# Fitting a nanobody to a STAS/SEC14 domain protein

How can one binder satisfy both the edge of a strand, which needs backbone hydrogen bonds, and a helix that mixes acidic, amide and aromatic side chains? That is the problem posed by this site on a STAS/SEC14 domain-containing protein from an unclassified Thalassotalea. All structures here are computed, and each change in binding is a model's estimate of interface quality, not a measurement.

Target sequence: MKYTMTFGMIHKVANNIVEIFLDENSVFNIETYKEYREFINQNFEKPYGVIINQVNKADFDNDVVTPIVKNEDVAGIASVTYWRENERVAKRFIKLAQDHRLPMRTFSAYQLGRMKARQWLELEILKQSENV

Starting nanobody: QVKLQESGGGLVQPGGSLRLSCASSVPVSSFNQHGWYRQAPGKQRELVAGIFKSGLAFYADSVKGRFTISRDDAKNTVFLQMNSLTTEDTAVYYCNASESEKRYTDHYWGQGTQVTVSS

Computed backbone of the complex, before any changes:
């Protein structure tokens, strides 16, 4: 099921897996993060996996990177990349995610990245549900 | 005890409009989200529009631009304006309210109102 937001589109892949598409040439910031969090809090099971689908040319405000990585309800973040510039955007998150013990990986869209991202997140969620 | 009651369903021709109402027995401001779900025969119930306590609304792609959710806190009522209806919109429409604490979300449901789009 797909839902239109002010920043782009949310695809509910499963009750505990969300895929996010940002609008072309947009910047995801604190205001749009609040909207995203309100939607997730009411409509998804926790902990949940996040797929950032980078098909569109978009960026993240520096002020939103830390809150995203520190979100305790997130089991893992998968970035699906299409372009070399997508990798640079993803790298801004990966080091901070490692520092905060948040599983995060990139997957190439041209190597079944969307399917692999979902499968990896399903496993990460299962592993974390076994830990109290 | 929370009770939600829908009204305004019925039979309408393609291209027509309907306005659904959901009366709440408690203040609508008590909930984090109100939503309208629909269920067609043989399909799963799906969320088509929602409105947060803040007043921000969101829509499923299939109804965006045609449906408008709103609420009137003074009347304890949530509305769904449905325009440009097609046969694909034929379903039972359910009012929903939800509230969350930590990792648990409680949902409250109305009994549903039938919307039939047919020529």
């Amino acid at each position: 099921m797909k839902y239109t937001m002010t920043f782009g589109m949310i695809h509910k892949v499963a009750n505990n897996i969300v895929e996010i598409f940002l609008d072309e040439n947009s910047v995801f910031n604190i205001e749009t993060y609040k909207e995203y969090r309100e939607f997730i809090n009411q409509n998804f099971e926790k902990p949940y996996g996040v797929i950032i689908n980078q098909v569109n040319k978009a960026d993240f405000d520096n002020d939103v990177v830390t809150p995203i990585v520190k979100n305790e309800d997130v089991a893992g973040i998968a970035s699906v990349t299409y372009w070399r510039e997508n990798e640079r955007v993803a790298k801004r998150f990966i080091k901070l995610a490692q520092d905060h013990r948040l599983p995060m990986r990139t997957f190439s869209a041209y190597q079944l990245g969307r399917m692999k991202a979902r499968q990896w997140l399903e496993l990460e969620i299962l592993k974390q549900s076994e830990n109290v | 005890q929370v009770k939600l009651q829908e009204s305004g369903g019925g039979l309408v021709q393609p291209g027509g409009s309907l306005r659904l109402s959901c009366a709440s027995s408690v203040p609508v401001s008590s909930f984090n989200q109100h939503g309208w779900y629909r269920q067609a025969p043989g399909k799963q119930r799906e969320l088509v529009a929602g409105i947060f306590k803040s007043g921000l609304a969101f829509y499923a792609d299939s109804v965006k631009g045609r449906f408008t959710i709103s609420r009137d806190d003074a009347k304890n009522t949530v509305f769904l304006q449905m325009n440009s209806l097609t046969t694909e919109d034929t379903a039972v429409y359910y009012c929903n309210a939800s509230e969350s604490e930590k990792r648990y979300t409680d949902h409250y449901w109305g009994q549903g109102t039938q919307v039939t789009v047919s020529s």

Numbering is sequential along each chain, not by an antibody scheme. The target's strand spans Lys2 to Thr4, and its helical face runs from Glu35 to Asn43. Substitutions are always in the binder, and each variant is built on and compared with the best design so far.

## Variant 1

Problem: What follows from p.Asn32Leu/p.Arg103Tyr, in CDR1 and CDR3?

Solution: The calculation strongly disfavors it. Binder Asn32 rests against target Gln42, while Arg103 only grazes the target. The variant has no reliable placement, so losing an amide beside Gln42 is only a possible cause.

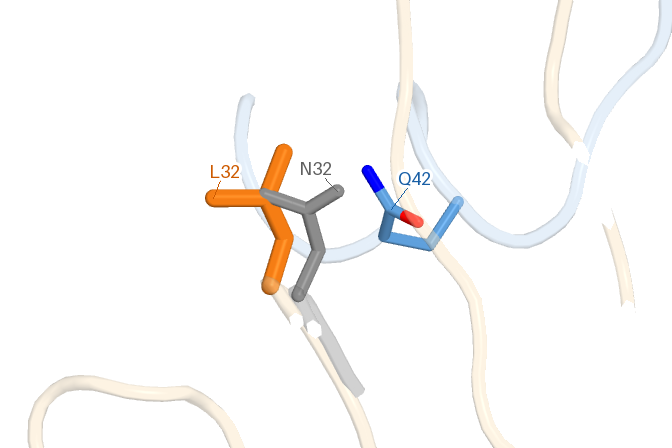
p.Asn32Leu beside target Gln42, with the old side chain gray, the new one orange and target residues blue. In every panel, a dashed line is a polar contact in that particular model; some don't hold up in repeat predictions, and the text doesn't count them.

## Variant 2

Problem: How does p.Gln33Gly/p.Ser98Asp fare in the same loops?

Solution: Predicted binding is greatly reduced. Binder Gln33 lies against target Gln42 and hydrogen-bonds to Asn43, while binder Ser98 bonds to Gln42. Both substitutions plausibly disturb this polar network, though the new pose is uncertain.

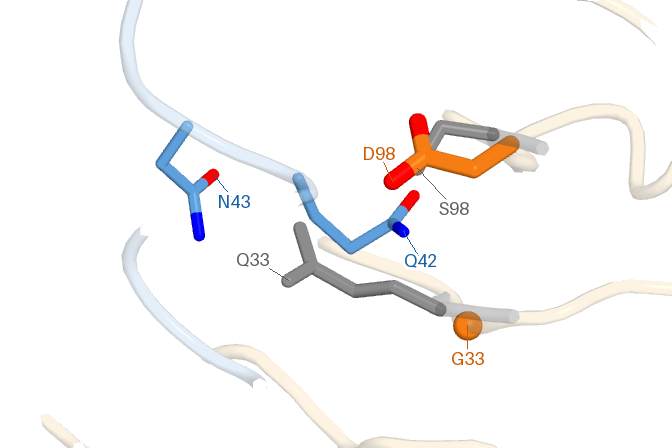
p.Gln33Gly/p.Ser98Asp laid onto the earlier pose, with target Gln42 and Asn43.

## Variant 3

Problem: What about p.Phe58Ile/p.Tyr59Ser in CDR2?

Solution: The modelled interface deteriorates sharply. Binder Phe58 sits against target Tyr3 and Phe39, and binder Tyr59 pairs its backbone with target Thr4. Serine could keep that bond, which suggests the ring at 58 matters, but no dependable pose confirms this.

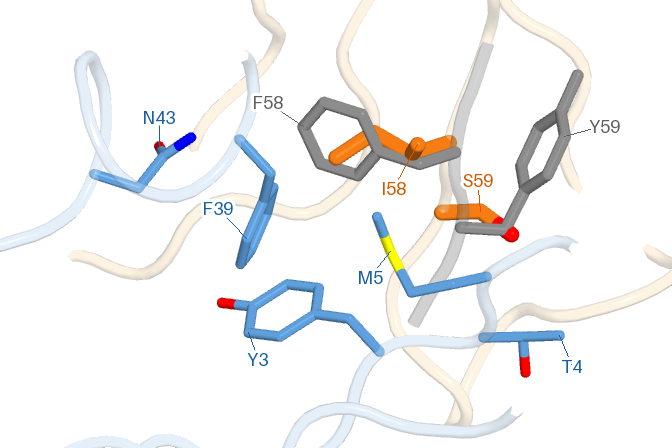
p.Phe58Ile/p.Tyr59Ser with target Tyr3, Thr4, Met5, Phe39 and Asn43.

## Variant 4

Problem: What happens with the aromatic substitutions p.Leu56Phe/p.Glu99Tyr, in CDR2 and CDR3?

Solution: Predicted binding is essentially unchanged. Phenylalanine leans on target Glu35 as leucine does, and position 99 still only brushes target Gln42. Binder Ser54 gains a hydrogen bond to target Glu38, without net benefit. The starting design stays.

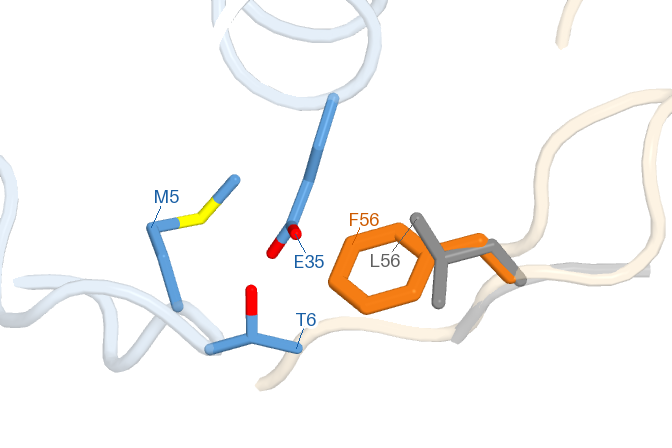
p.Leu56Phe with target Met5, Thr6 and Glu35.

## Variant 5

Problem: How does the model judge p.Asn32Tyr/p.Thr105Glu?

Solution: It finds this variant less likely to bind. The pair replaces binder Asn32, against target Gln42, and binder Thr105, which bonds to the backbone of target Asn41. With the pose unresolved, neither can be singled out.

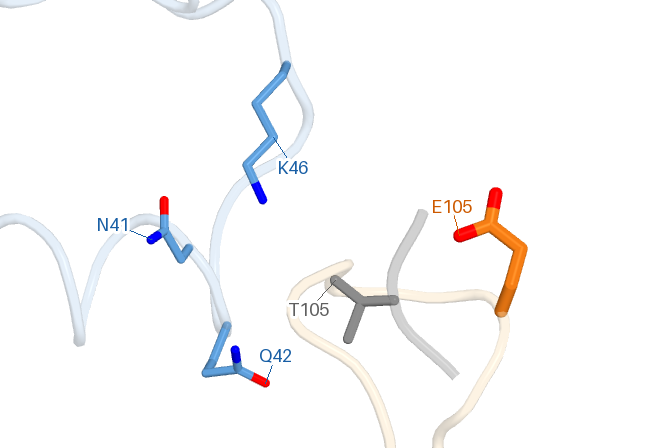
p.Thr105Glu laid onto the earlier pose, with target Asn41, Gln42 and Lys46.

## Variant 6

Problem: What comes of shrinking CDR2 side chains with p.Phe52Leu/p.Leu56Gly?

Solution: The modelled interface improves, making this the best design so far. Leu52 keeps phenylalanine's contacts with target Glu38 and Phe39 and adds Glu35, which Gly56 largely vacates. Binder Ser54 bonds to target Glu38, while hydrogen bonds from binder Leu47 to target Tyr3 and binder Asp61 to the target Thr4 backbone disappear. The smaller pair may seat better against the helix, though their contributions cannot be separated.

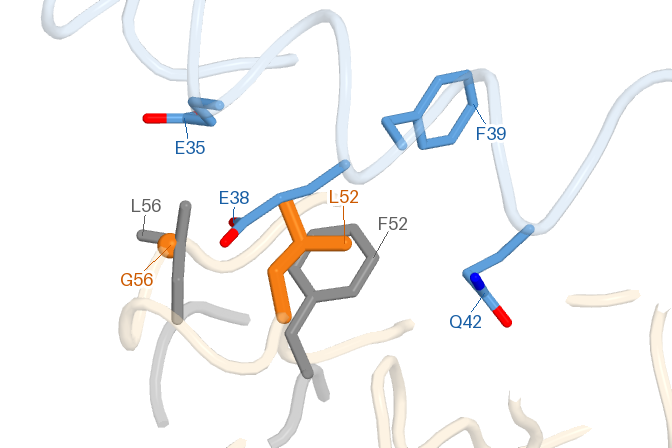
p.Phe52Leu/p.Leu56Gly with target Glu35, Glu38, Phe39 and Gln42.

## Variant 7

Problem: What does p.Leu52Ile/p.Lys53Arg do in CDR2?

Solution: Predicted binding falls steeply, and the placement becomes unreliable. Binder Leu52 lies across the helix, whereas Lys53 only skims target Glu38 and its replacement keeps the charge. That makes position 52 the likelier cause.

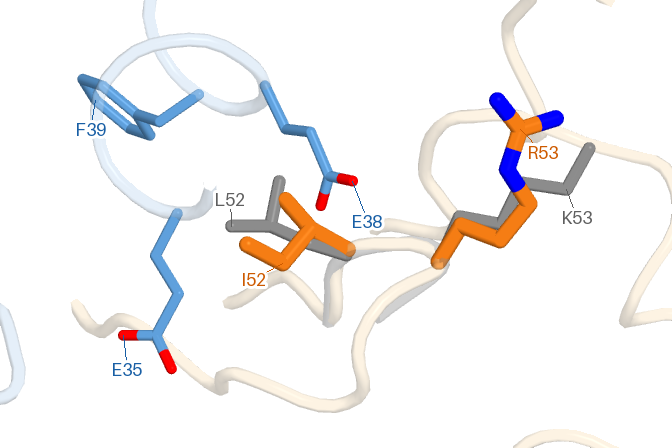
p.Leu52Ile/p.Lys53Arg with target Glu35, Glu38 and Phe39.

## Variant 8

Problem: And p.Leu52Met alone?

Solution: It is heavily disfavored by the calculation. Methionine retains target Glu38 and Phe39 but misses Glu35, and binder Thr105 loses its bond to target Asn41. An unbranched chain may fill this space less well.

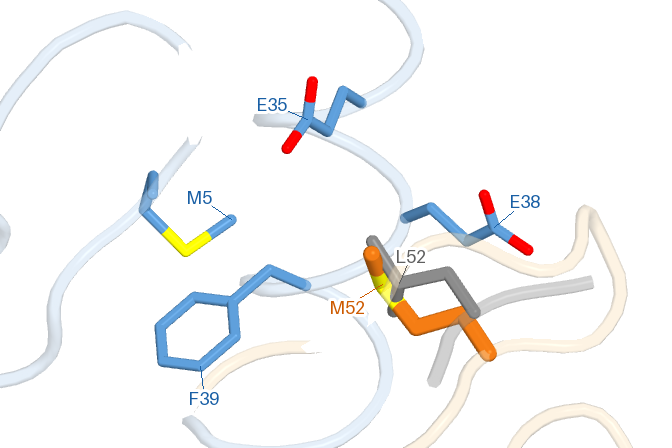
p.Leu52Met with target Met5, Glu35, Glu38 and Phe39.

## Variant 9

Problem: What if p.Leu52Ile comes by itself?

Solution: The variant is far less likely to bind, by the model. Isoleucine keeps target Glu35 and Glu38 but loses Phe39. It branches nearer the backbone than leucine, which probably denies it that hydrophobic contact.

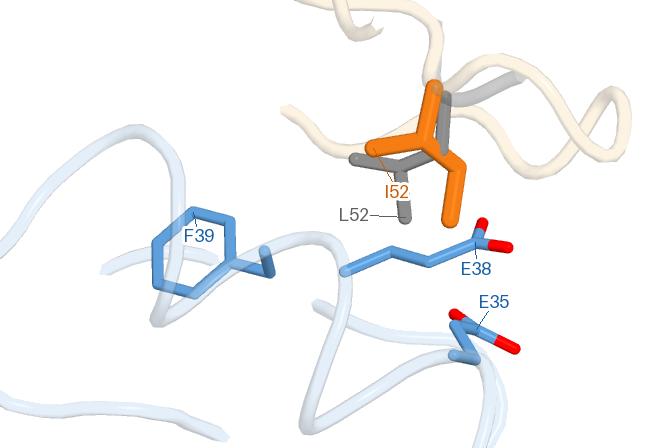
p.Leu52Ile with target Glu35, Glu38 and Phe39.

## Variant 10

Problem: How does a positive charge, p.Leu52Arg, fare here?

Solution: The modelled interface deteriorates badly. Target Glu35 and Glu38 might attract arginine, but leucine's contacts with them and Phe39 are those of a compact, nonpolar group. A long, charged chain may not fit, although the pose is too uncertain to tell.

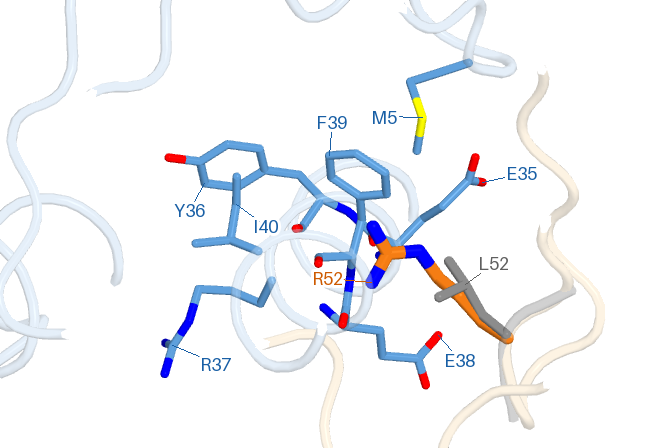
p.Leu52Arg laid onto the earlier pose, with target Met5 and Glu35 through Ile40.

## Variant 11

Problem: What is the effect of p.Thr105Ile/p.His107Arg in CDR3?

Solution: Predicted binding is improved, and both substitutions carry forward. Ile105 gives up threonine's bond to the target Asn41 backbone but stays against Gln42. Where histidine hardly reaches Gln42, Arg107 hydrogen-bonds to its backbone. Arginine's length and donor groups suit a carbonyl near a helix end, but either substitution could supply the gain.

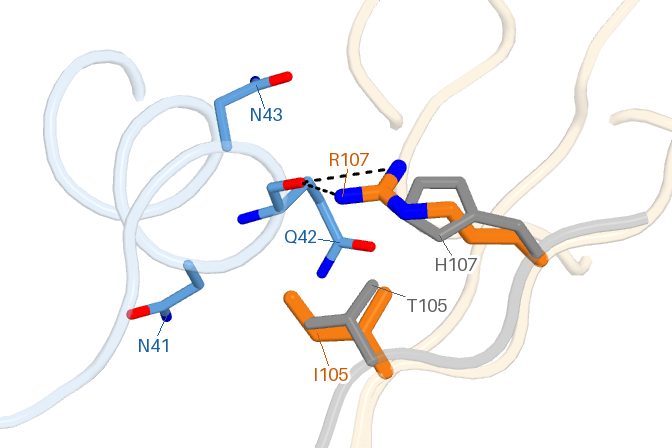
p.Thr105Ile/p.His107Arg with target Asn41, Gln42 and Asn43.

## Variant 12

Problem: Where does p.Gly56Ala/p.Lys102Pro, in CDR2 and CDR3, lead?

Solution: The calculation disfavors it by a wide margin and cannot settle on a pose. Binder Gly56 and Lys102 merely graze target Glu35 and Lys46, respectively, so contacts explain little. Both substitutions restrict the backbone and might distort a loop.

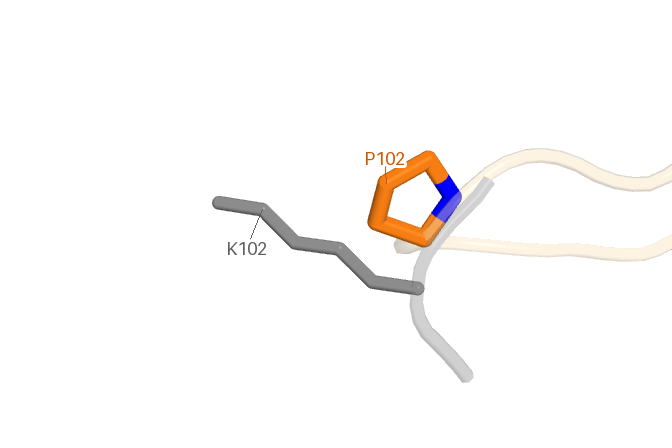
p.Lys102Pro, with no target residue close enough to draw.

## Variant 13

Problem: What does p.Phe58Met/p.Tyr59Gly bring?

Solution: Predicted binding is much reduced, with no trustworthy pose. Binder Phe58 now nestles among target Tyr3, Met5 and Phe39. Methionine lacks its flat ring, and glycine may loosen the backbone pairing with target Thr4. Either could be responsible.

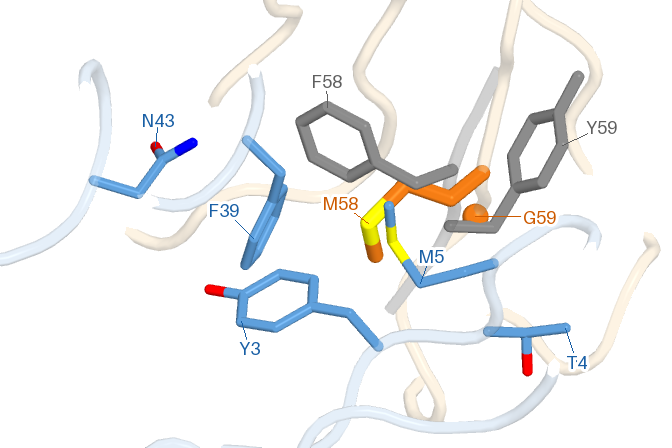
p.Phe58Met/p.Tyr59Gly laid onto the earlier pose, with target Tyr3, Thr4, Met5, Phe39 and Asn43.

## Variant 14

Problem: How does p.Ala57Thr affect CDR2?

Solution: The modelled interface holds about level. Alanine brushes target Thr4 and Thr6, and threonine brushes Thr4 and Glu35. A new backbone hydrogen bond between binder Glu99 and target Gln42 brings no evident advantage, and Ala57 stays.

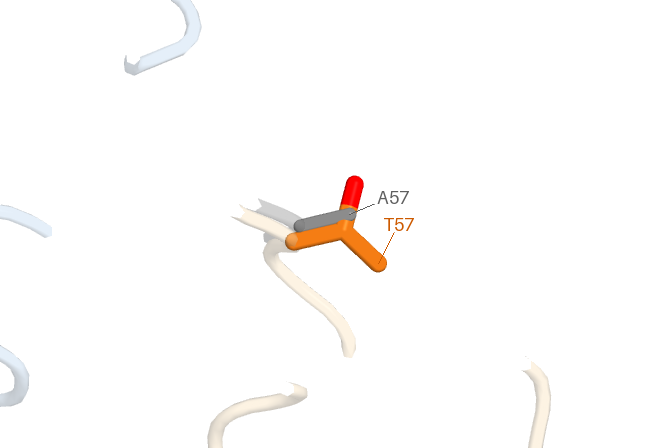
p.Ala57Thr, with no target residue close enough to draw.

## Variant 15

Problem: What does p.Ser98Asp do on its own?

Solution: By the model, binding becomes less likely. Serine's hydrogen bond to target Gln42 gives way to a glancing contact. Aspartate is larger and normally cannot donate a hydrogen bond, which may explain the loss.

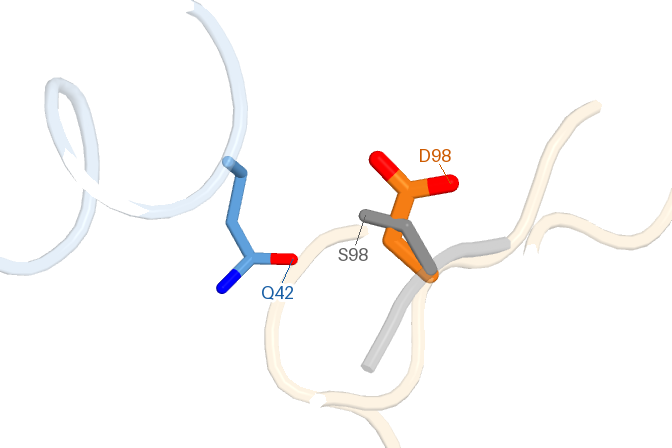
p.Ser98Asp with target Gln42.

## Variant 16

Problem: What about p.Asp106Tyr in CDR3?

Solution: The calculation favors it, and it becomes the best design so far. Neither residue touches the target consistently, so contacts do not explain the gain. An indirect effect on loop shape or charge is possible.

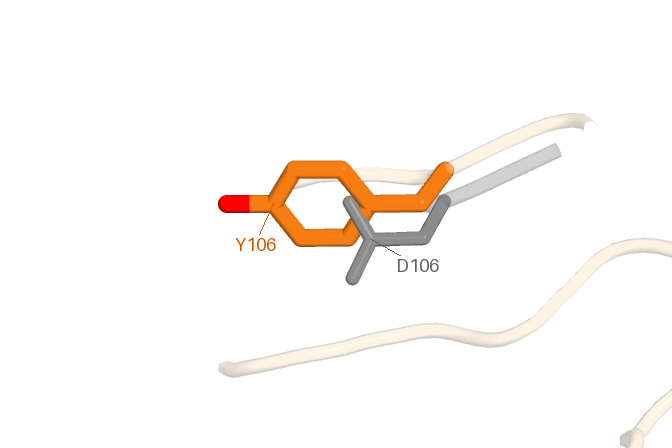
p.Asp106Tyr, with no target residue close enough to draw.

## Variant 17

Problem: What follows from removing a CDR3 charge with p.Glu99Asn?

Solution: Predicted binding stays about the same, and Glu99 is retained. Both side chains only skim target Gln42, so this position seems to contribute little.

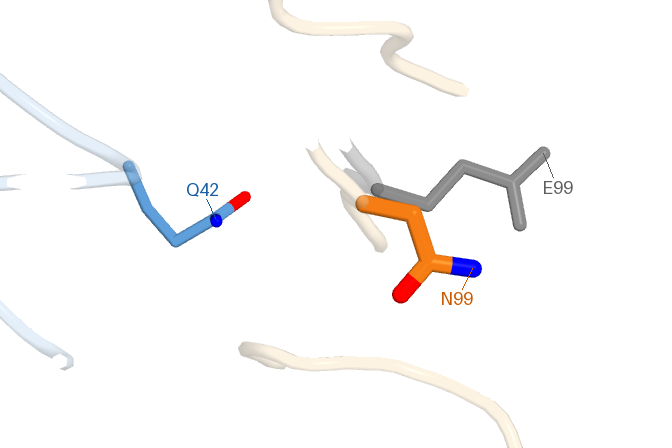
p.Glu99Asn with target Gln42.

## Variant 18

Problem: How does p.Leu52Ile fare alongside the altered CDR3?

Solution: The modelled interface deteriorates, plainly though less steeply than before. Isoleucine again reaches target Glu35 and Glu38 but misses Phe39, and Leu52 stays.

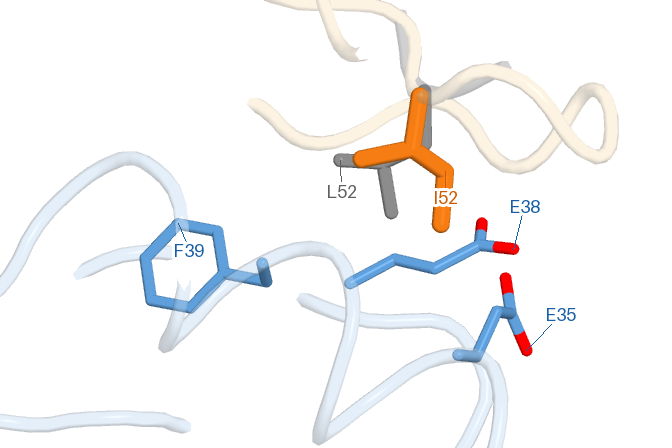
p.Leu52Ile with target Glu35, Glu38 and Phe39.

## What this target wants

The best design overall is variant 16, carrying p.Phe52Leu/p.Leu56Gly/p.Thr105Ile/p.Asp106Tyr/p.His107Arg. Its interface is modelled with confidence, and its predicted binding is far better than that of the starting design.

Final nanobody: QVKLQESGGGLVQPGGSLRLSCASSVPVSSFNQHGWYRQAPGKQRELVAGILKSGGAFYADSVKGRFTISRDDAKNTVFLQMNSLTTEDTAVYYCNASESEKRYIYRYWGQGTQVTVSS

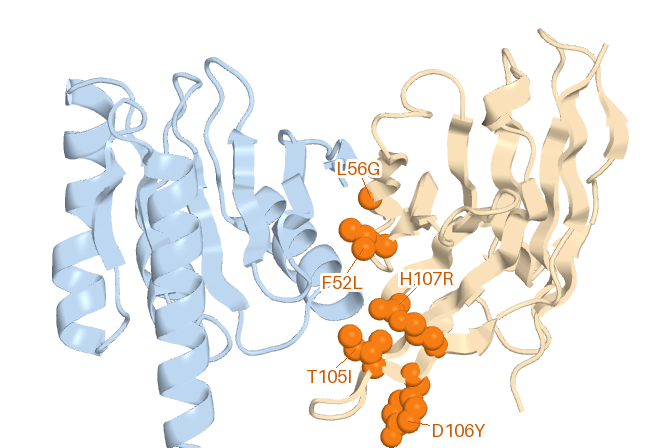
The final complex, target pale blue and binder pale orange, with side chains that differ from the start as orange spheres.

Along the target strand, the predictions favor keeping the backbone pairing of binder Tyr59 with Thr4 and binder Asp61 with Lys2, flanked by framework residues Leu47, Ala60 and Lys64. They also favor aromatic binder Phe58 among target Tyr3, Met5 and Phe39, although it is only ever replaced together with Tyr59.

On the helix, they favor leucine at binder position 52, spanning target Glu35, Glu38 and Phe39, together with glycine at 56 and the Ser54 hydroxyl bonded to target Glu38. Around target Gln42 and Asn43, they favor mostly polar partners: binder Asn32, Gln33, Ser98, Ser100 and Arg107, with nonpolar Ile105 alongside. Binder Tyr106 is favored without steady contact, while positions 57 and 99 tolerate the changes tried.

The predictions argue against isoleucine, methionine or arginine at binder position 52 and aspartate at 98. Less certainly, because the evidence comes from paired substitutions, they also discourage replacing Asn32, Gln33, Phe58 or Tyr59 and stiffening the loops at 56 and 102.